Designing an antibody against a bacterial toxin

How does a protein grip a surface that is partly greasy, partly charged and partly exposed backbone? Each polar group it buries loses water and needs a new partner. Our target, the toxin component of a bacterial toxin-antitoxin system, poses this problem across strands, loops and a helix. All structures and outcomes here are computational predictions, not measurements.

The target: MEFEFDSNKSAINKTKHGIDFIEAQKLWTDVNRIEISARTEDEARFLVIAKIADKHWSGVITYRNDKIRIISVRRSRNEEVKIYES

The starting antibody Fv: VH: QVQLVQSGGEVKKPGASVKVSCKASGYRIRIHEMSWVRQAPGQGLEWMGWIYPFFGKIKYAQKVQGRVSMTIDTHTSTANMELRSLRSDDTAVYYCAKAEALRVGGQAYITMGVWGQGTTVTVSS VL: DVVMTQSPLSLPVTLGQPASISCRSSQSLVDSQGNNQLSWFQQRPGQSPRRLIYKASNRSSGVPDRFSGSGSGTDFTLKISRVEAEDVGVYYCMQNLRSRYTFGGGTKVEIK

Here is the predicted structure of the unmutated complex.
Amino acid sequence: MEFEFDSNKSAINKTKHGIDFIEAQKLWTDVNRIEISARTEDEARFLVIAKIADKHWSGVITYRNDKIRIISVRRSRNEEVKIYES
Amino acid sequence: QVQLVQSGGEVKKPGASVKVSCKASGYRIRIHEMSWVRQAPGQGLEWMGWIYPFFGKIKYAQKVQGRVSMTIDTHTSTANMELRSLRSDDTAVYYCAKAEALRVGGQAYITMGVWGQGTTVTVSS
Amino acid sequence: DVVMTQSPLSLPVTLGQPASISCRSSQSLVDSQGNNQLSWFQQRPGQSPRRLIYKASNRSSGVPDRFSGSGSGTDFTLKISRVEAEDVGVYYCMQNLRSRYTFGGGTKVEIK
């Protein structure tokens, strides 16, 4: 499982949300993670809902060339936590 | 596993409305797109629209825009399609179809997967 | 909306012989990732449609290998290498660009 991302966006994400895209890769260690597909104009995107320790995170990703491209990551909203826990 | 079971056939008069239901099982209806497709007698398939509840997004085909409403009841895992101001050329079998996200060669692709059994709606005077 | 044109409308075929169905779109079906947004569906008499092919050439699970899809851009083909009795039905191409879907008019495959 290989990842890619924009390093500037990763740094901004750390400042805004308290997690960079290196740390966010831990979402894929959660075997209970949920992946929700989404339409966009250009490419399919996915919202990944998973836990790191006892905290729920939601990441926006796409798949490119056998890599997972991380676009953004934030704490899960209550509705997203409910989906994960249901 | 994944199943879509539709409501029974209906006979309606011109000007009335019809509501076709599609009960989903084997997956979480809230986090998947659902399409509606109809087929007039002896004719081909005609896409009517899709609804994606999680994102709050709906798209209707231009031909039925303004007459159709699509909703999802997540509590009952049921998709509903209502068609108003019925005309005789709305006589058709109506299908629901669940979207599927497929991964081939490390890329994602979204298309229709499982279909319901169909609901016959007959509009006659 | 994207117009999908199929040919032929009716295709009588001898058991065990190949069948070929053409689908042409009014605009390119290639998305930003280079994927052809084209699916093929089979509808047997009295049944709901089922997907045979997605992404122009990928067989759905459980679809026999006698079915193959090919083509790119605006021109697509579904082939059945050796037609069997259970292959009778109507075949539809569908474009699944990210906004609105449209189907071809259908090709009825029947045994001579």

H: marks heavy-chain residues and L: light-chain residues, numbered sequentially along each chain rather than by an antibody convention. Residues without a prefix are the target's. Each variant is compared with the baseline, the best design so far.

Q: In CDR-H3, H:Ala101 rests on Phe46, and H:Gln107 grazes Tyr63 and Asn65. With proline in place of H:Ala101 and arginine in place of H:Gln107, where does predicted binding stand?

A: Far behind the baseline. No reliable pose emerges, so contacts cannot explain the loss.

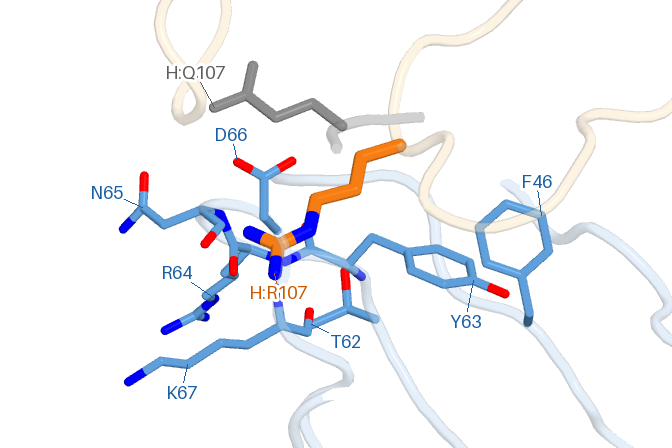
Arginine (orange) in place of H:Gln107 (gray), overlaid on the earlier pose near the target's Tyr63, Arg64 and Asn65 (blue). Only one of the repeated predictions is pictured each time, with dashes for its possible hydrogen bonds; some don't hold up in repeat predictions, and the text doesn't count them.

Q: Now take phenylalanine in place of H:Leu102, which has no lasting target contact, again with arginine in place of H:Gln107. Is that positive, negative or null for predicted affinity?

A: Strongly negative, again without a trustworthy pose. The shared arginine is a suspect, but it has not been tested alone.

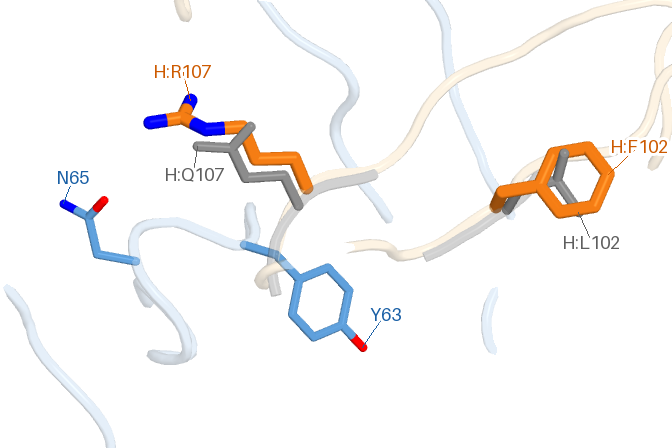
Phenylalanine in place of H:Leu102 and arginine in place of H:Gln107, overlaid on the earlier pose with Tyr63 and Asn65.

Q: H:Tyr52 in CDR-H2 leans on Ser37 and hydrogen-bonds to its backbone, while H:Ala99 in CDR-H3 makes no steady contact. How do histidine in place of H:Tyr52 and glutamate in place of H:Ala99 look?

A: Promising: predicted binding improves, and this becomes the baseline. Histidine keeps the hydrogen bond, glutamate forms a salt bridge with Arg39, and H:Ile31 and H:His32 gain hydrogen bonds to Ser37. Charge pairing and a smaller ring may both help.

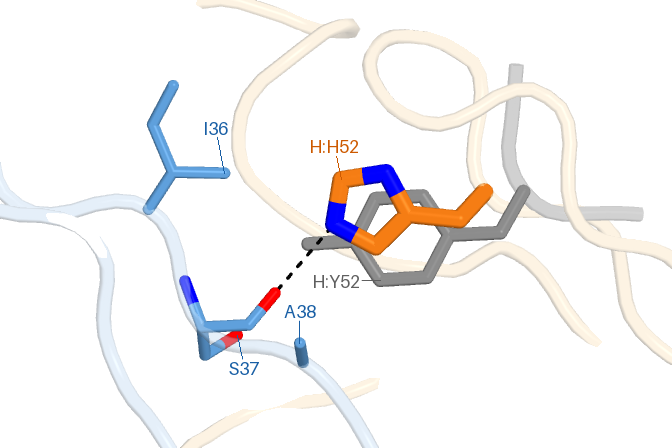
Histidine in place of H:Tyr52, beside Ile36, Ser37 and Ala38.

Q: H:Phe55 covers Ile36, Ala38 and Leu47, and H:Gly106 bonds backbone to backbone with Arg64, Asn65 and Asp66. Do tyrosine in place of H:Phe55 and threonine in place of H:Gly106 reduce predicted affinity?

A: Yes, they reduce it. Tyrosine loses Leu47, and threonine merely rests against Asp66, without the backbone bonds. Glycine may allow a conformation that a branched residue resists, though either substitution could be responsible.

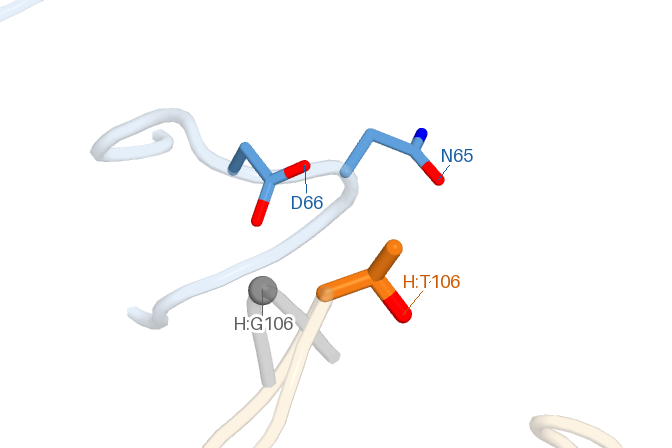
Threonine in place of H:Gly106, beside Asn65 and Asp66.

Q: In this baseline, H:Ala101 still touches Phe46, and H:Gln107 brushes Tyr63, Arg64 and Asn65. Where do proline in place of H:Ala101 and arginine in place of H:Gln107 leave predicted binding now?

A: Ahead, and both are carried forward. Proline keeps the Phe46 contact and may stiffen the loop. Arginine pairs with Glu43, despite lying against the like-charged Arg64, and H:Ala108 gains a backbone bond to Ala44. The same pair fared badly before, so its effect appears to depend on H:His52, H:Glu99 or both.

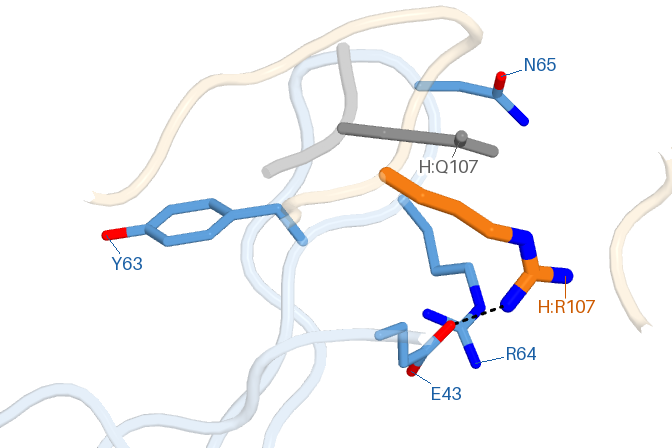
Arginine in place of H:Gln107, with Glu43, Tyr63, Arg64 and Asn65.

Q: How would you rate methionine in place of H:Phe55, the ring lying over Ile36, Ala38 and Leu47?

A: Negative for affinity, the prediction says. Methionine reaches Ala38 and Leu47 but not Ile36, and H:Ile31 loses its bonds to Ser37. A flexible chain probably fills this greasy patch less well than a flat ring.

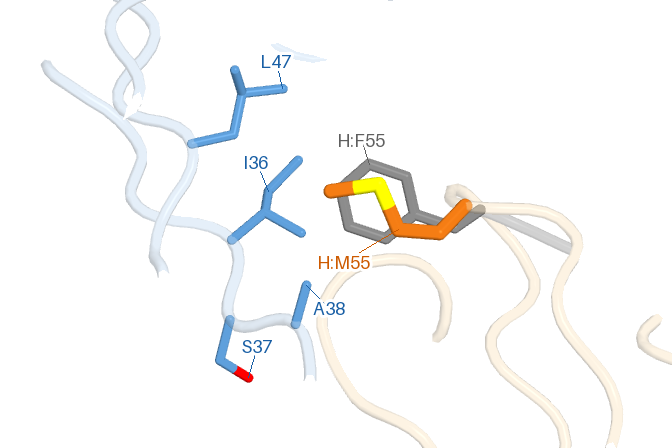
Methionine in place of H:Phe55, with Ile36, Ala38 and Leu47.

Q: In CDR-L3, L:Ser99 skims Arg39, Thr40 and Glu41, and L:Tyr101 hydrogen-bonds to Arg39. How do glycine in place of L:Ser99 and arginine in place of L:Tyr101 look?

A: Poor; modelled binding deteriorates. Glycine makes little contact, and arginine trades the hydrogen bond for a positive charge beside Arg39. Repulsion is the likely cost, although the substitutions are not separated.

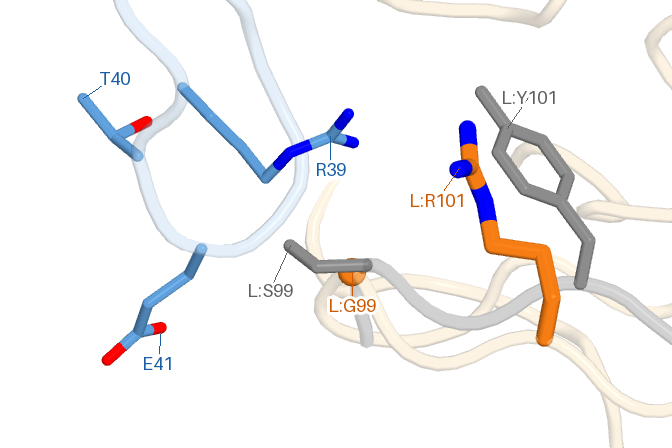
Glycine in place of L:Ser99 and arginine in place of L:Tyr101, near Arg39, Thr40 and Glu41.

Q: H:Ile110 in CDR-H3 nestles against Ser37, Ala38, Arg39 and Ala44. Does tryptophan in place of H:Ile110 reduce predicted affinity?

A: Yes, severely. Tryptophan touches the same residues, but H:Ile31 and H:His32 lose their hydrogen bonds to Ser37. The bulky ring probably props the surfaces apart.

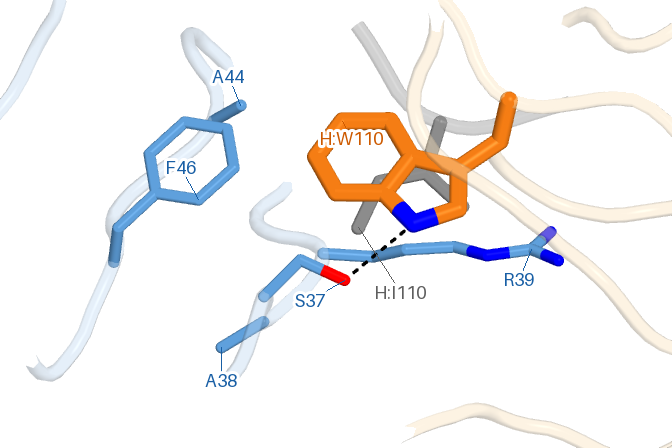
Tryptophan in place of H:Ile110, among Ser37, Ala38, Arg39 and Ala44.

Q: H:Arg30 in CDR-H1 starts out paired with Glu79, but in this baseline it only lies against the helix residue Ile83. Where does isoleucine in place of H:Arg30 stand?

A: Ahead in predicted binding, and it joins the baseline. Isoleucine keeps the Ile83 contact, H:Arg28 gains a hydrogen bond to Ser86, and H:Phe54 reaches Leu47. A compact hydrocarbon plausibly suits Ile83 better than a long chain with an unpaired charge.

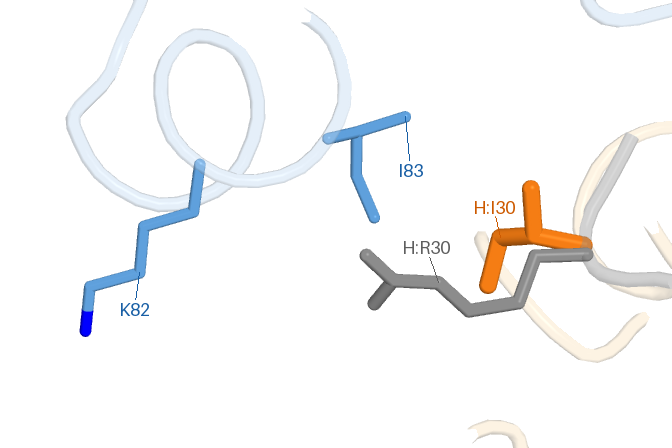
Isoleucine in place of H:Arg30, beside Lys82 and Ile83.

Q: H:Ile31 touches Ile36 and bonds to Ser37 through its backbone. H:Phe54 contacts Ile36, Leu47, Glu79, Glu80 and Ile83, and H:Arg107 lies against Arg64 while pairing with Glu43. How would you rate leucine in place of H:Ile31, tyrosine in place of H:Phe54 and glycine in place of H:Arg107?

A: Positive for predicted affinity, and all three are kept. Leucine retains the Ser37 bonds but leaves Ile36. Tyrosine preserves the ring's contacts and adds a hydrogen bond to Glu80. Glycine gives up the salt bridge along with the possible repulsion from Arg64, while H:Lys59 regains a pairing with Glu41. We cannot credit any one substitution.

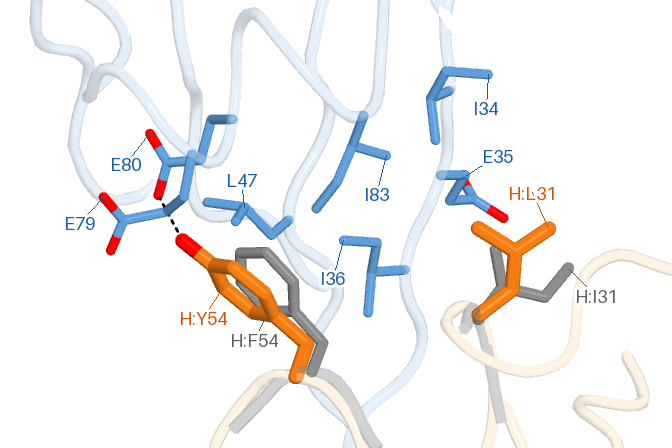
Tyrosine in place of H:Phe54 and leucine in place of H:Ile31, with Ile36, Leu47, Glu80 and Ile83.

Q: H:His52 bonds to the Ser37 backbone and touches Ala38, and H:Gly106 makes a backbone bond with Asn65. How do arginine in place of H:His52 and asparagine in place of H:Gly106 look?

A: Very poor; predicted binding falls sharply and the pose shifts. Arginine presses against Arg39, asparagine only grazes Tyr63, and hydrogen bonds to Ser37 and Asn65 disappear. Charge repulsion and the loss of glycine may both contribute.

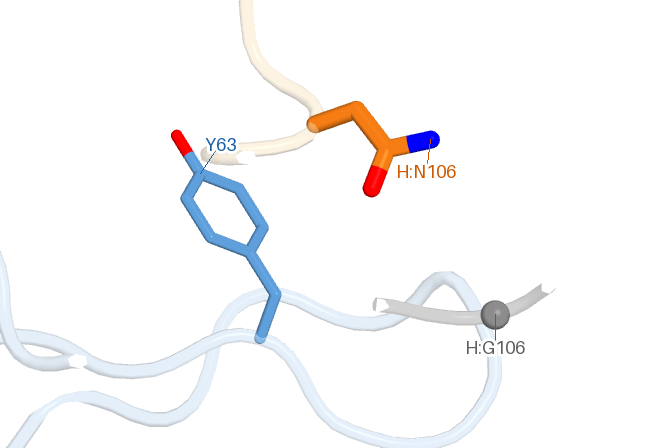
Asparagine in place of H:Gly106 near Tyr63, with the earlier binder overlaid on the new pose.

Q: H:Leu31 holds Ser37 through its backbone, H:Thr111 hardly reaches Arg39, and L:Ser32 in CDR-L1 hydrogen-bonds to Asp42. Do phenylalanine in place of H:Leu31, glutamate in place of H:Thr111 and alanine in place of L:Ser32 reduce predicted affinity?

A: No, they leave it about as it is, and the baseline stays. Phenylalanine keeps the backbone bonds and adds contact with Ile34 and Ile36, glutamate forms no salt bridge, and alanine loses the Asp42 bond. Gains and losses may cancel.

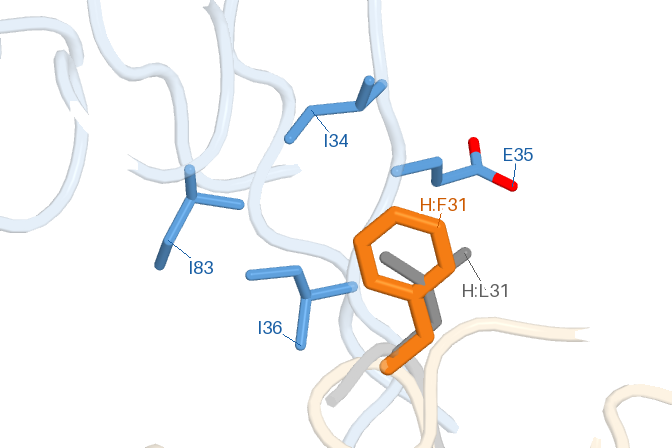
Phenylalanine in place of H:Leu31, beside Ile34, Glu35 and Ile36.

Q: H:His52 engages Ser37 and Ala38, and H:Pro101 now sits against Ser37 and Phe46. Where do valine in place of H:His52 and threonine in place of H:Pro101 stand?

A: Behind the baseline in predicted binding. Valine's side chain cannot hydrogen-bond, threonine keeps only Phe46, and H:His32 lets go of Ser37. A looser hold on this strand is the likely reason.

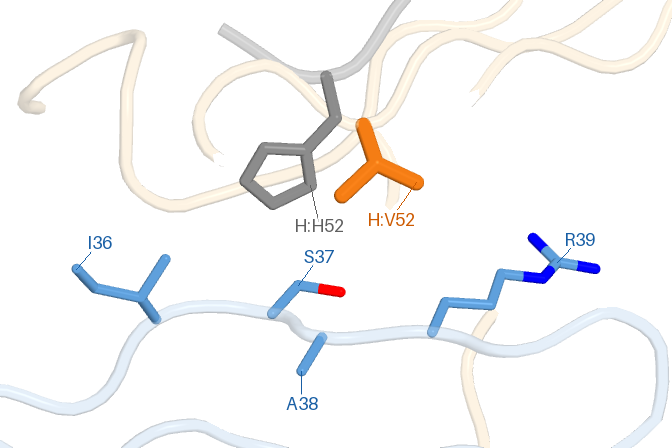
Valine in place of H:His52, near Ser37, Ala38 and Arg39.

Q: H:Tyr54 spans Ile36, Leu47, Glu79, Glu80 and Ile83, with a hydrogen bond to Glu80. How would you rate histidine in place of H:Tyr54?

A: Null for predicted affinity, or nearly so, and tyrosine stays. Histidine touches only Ile36 and Ile83. A ring against these isoleucines may be what matters most, which cautions against crediting the earlier gain to the Glu80 bond.

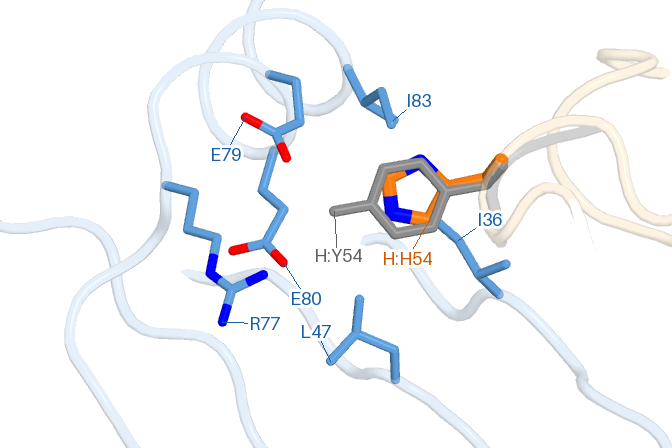
Histidine in place of H:Tyr54, with Ile36, Leu47, Glu80 and Ile83.

Q: H:Pro101 contacts Ser37 and Phe46, and L:Asp31 just brushes Asp42. How do leucine in place of H:Pro101 and asparagine in place of L:Asp31 look?

A: Very poor; computed binding deteriorates greatly. Asparagine remains marginal, leucine keeps only Phe46, and H:Glu99 and H:Ile110 lose packing against Arg39 and Ser37, respectively. Leucine may distort CDR-H3, but it is not tested alone.

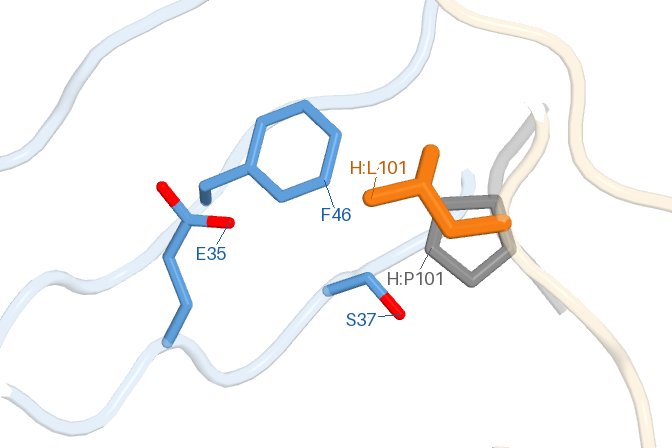
Leucine in place of H:Pro101, with Glu35, Ser37 and Phe46.

The best design overall carries H:Ile30, H:Leu31, H:His52, H:Tyr54, H:Glu99, H:Pro101 and H:Gly107. It is predicted to bind far better than the starting antibody, with a confidently modelled interface.

Its sequence: VH: QVQLVQSGGEVKKPGASVKVSCKASGYRIILHEMSWVRQAPGQGLEWMGWIHPYFGKIKYAQKVQGRVSMTIDTHTSTANMELRSLRSDDTAVYYCAKEEPLRVGGGAYITMGVWGQGTTVTVSS VL: DVVMTQSPLSLPVTLGQPASISCRSSQSLVDSQGNNQLSWFQQRPGQSPRRLIYKASNRSSGVPDRFSGSGSGTDFTLKISRVEAEDVGVYYCMQNLRSRYTFGGGTKVEIK

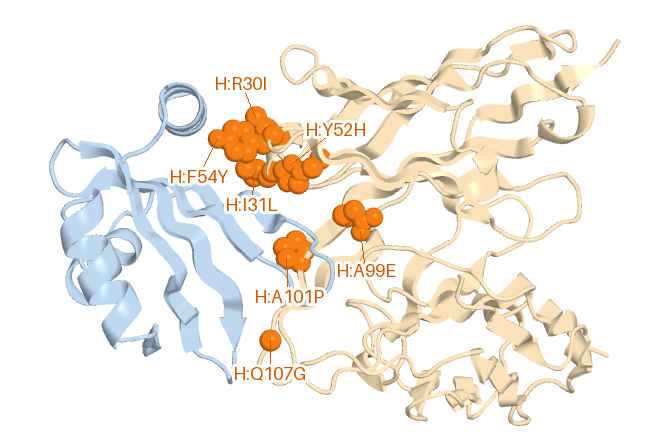
The final complex, with the target pale blue, the binder pale orange and the side chains that differ from the start as orange spheres.

So what does this target want? The predictions favor hydrogen bonds to Ser37 from the H:Leu31 backbone, H:His32 and H:His52. Around Arg39 they favor acidic and aromatic partners: H:Glu33, H:Glu99, H:Trp50 and L:Tyr101. On the hydrophobic patch of Ile36, Leu47 and Ile83, they favor isoleucine at H:30, a ring at H:54 and phenylalanine at H:55. In CDR-H3 they favor glycine at H:106, isoleucine at H:110 and, in this setting, proline against Phe46.

The predictions argue against positive charge beside Arg39, tryptophan's bulk at H:110, and changes that loosen the hold on Ser37. Many of these preferences come from combined substitutions, and each needs testing again when its surroundings change.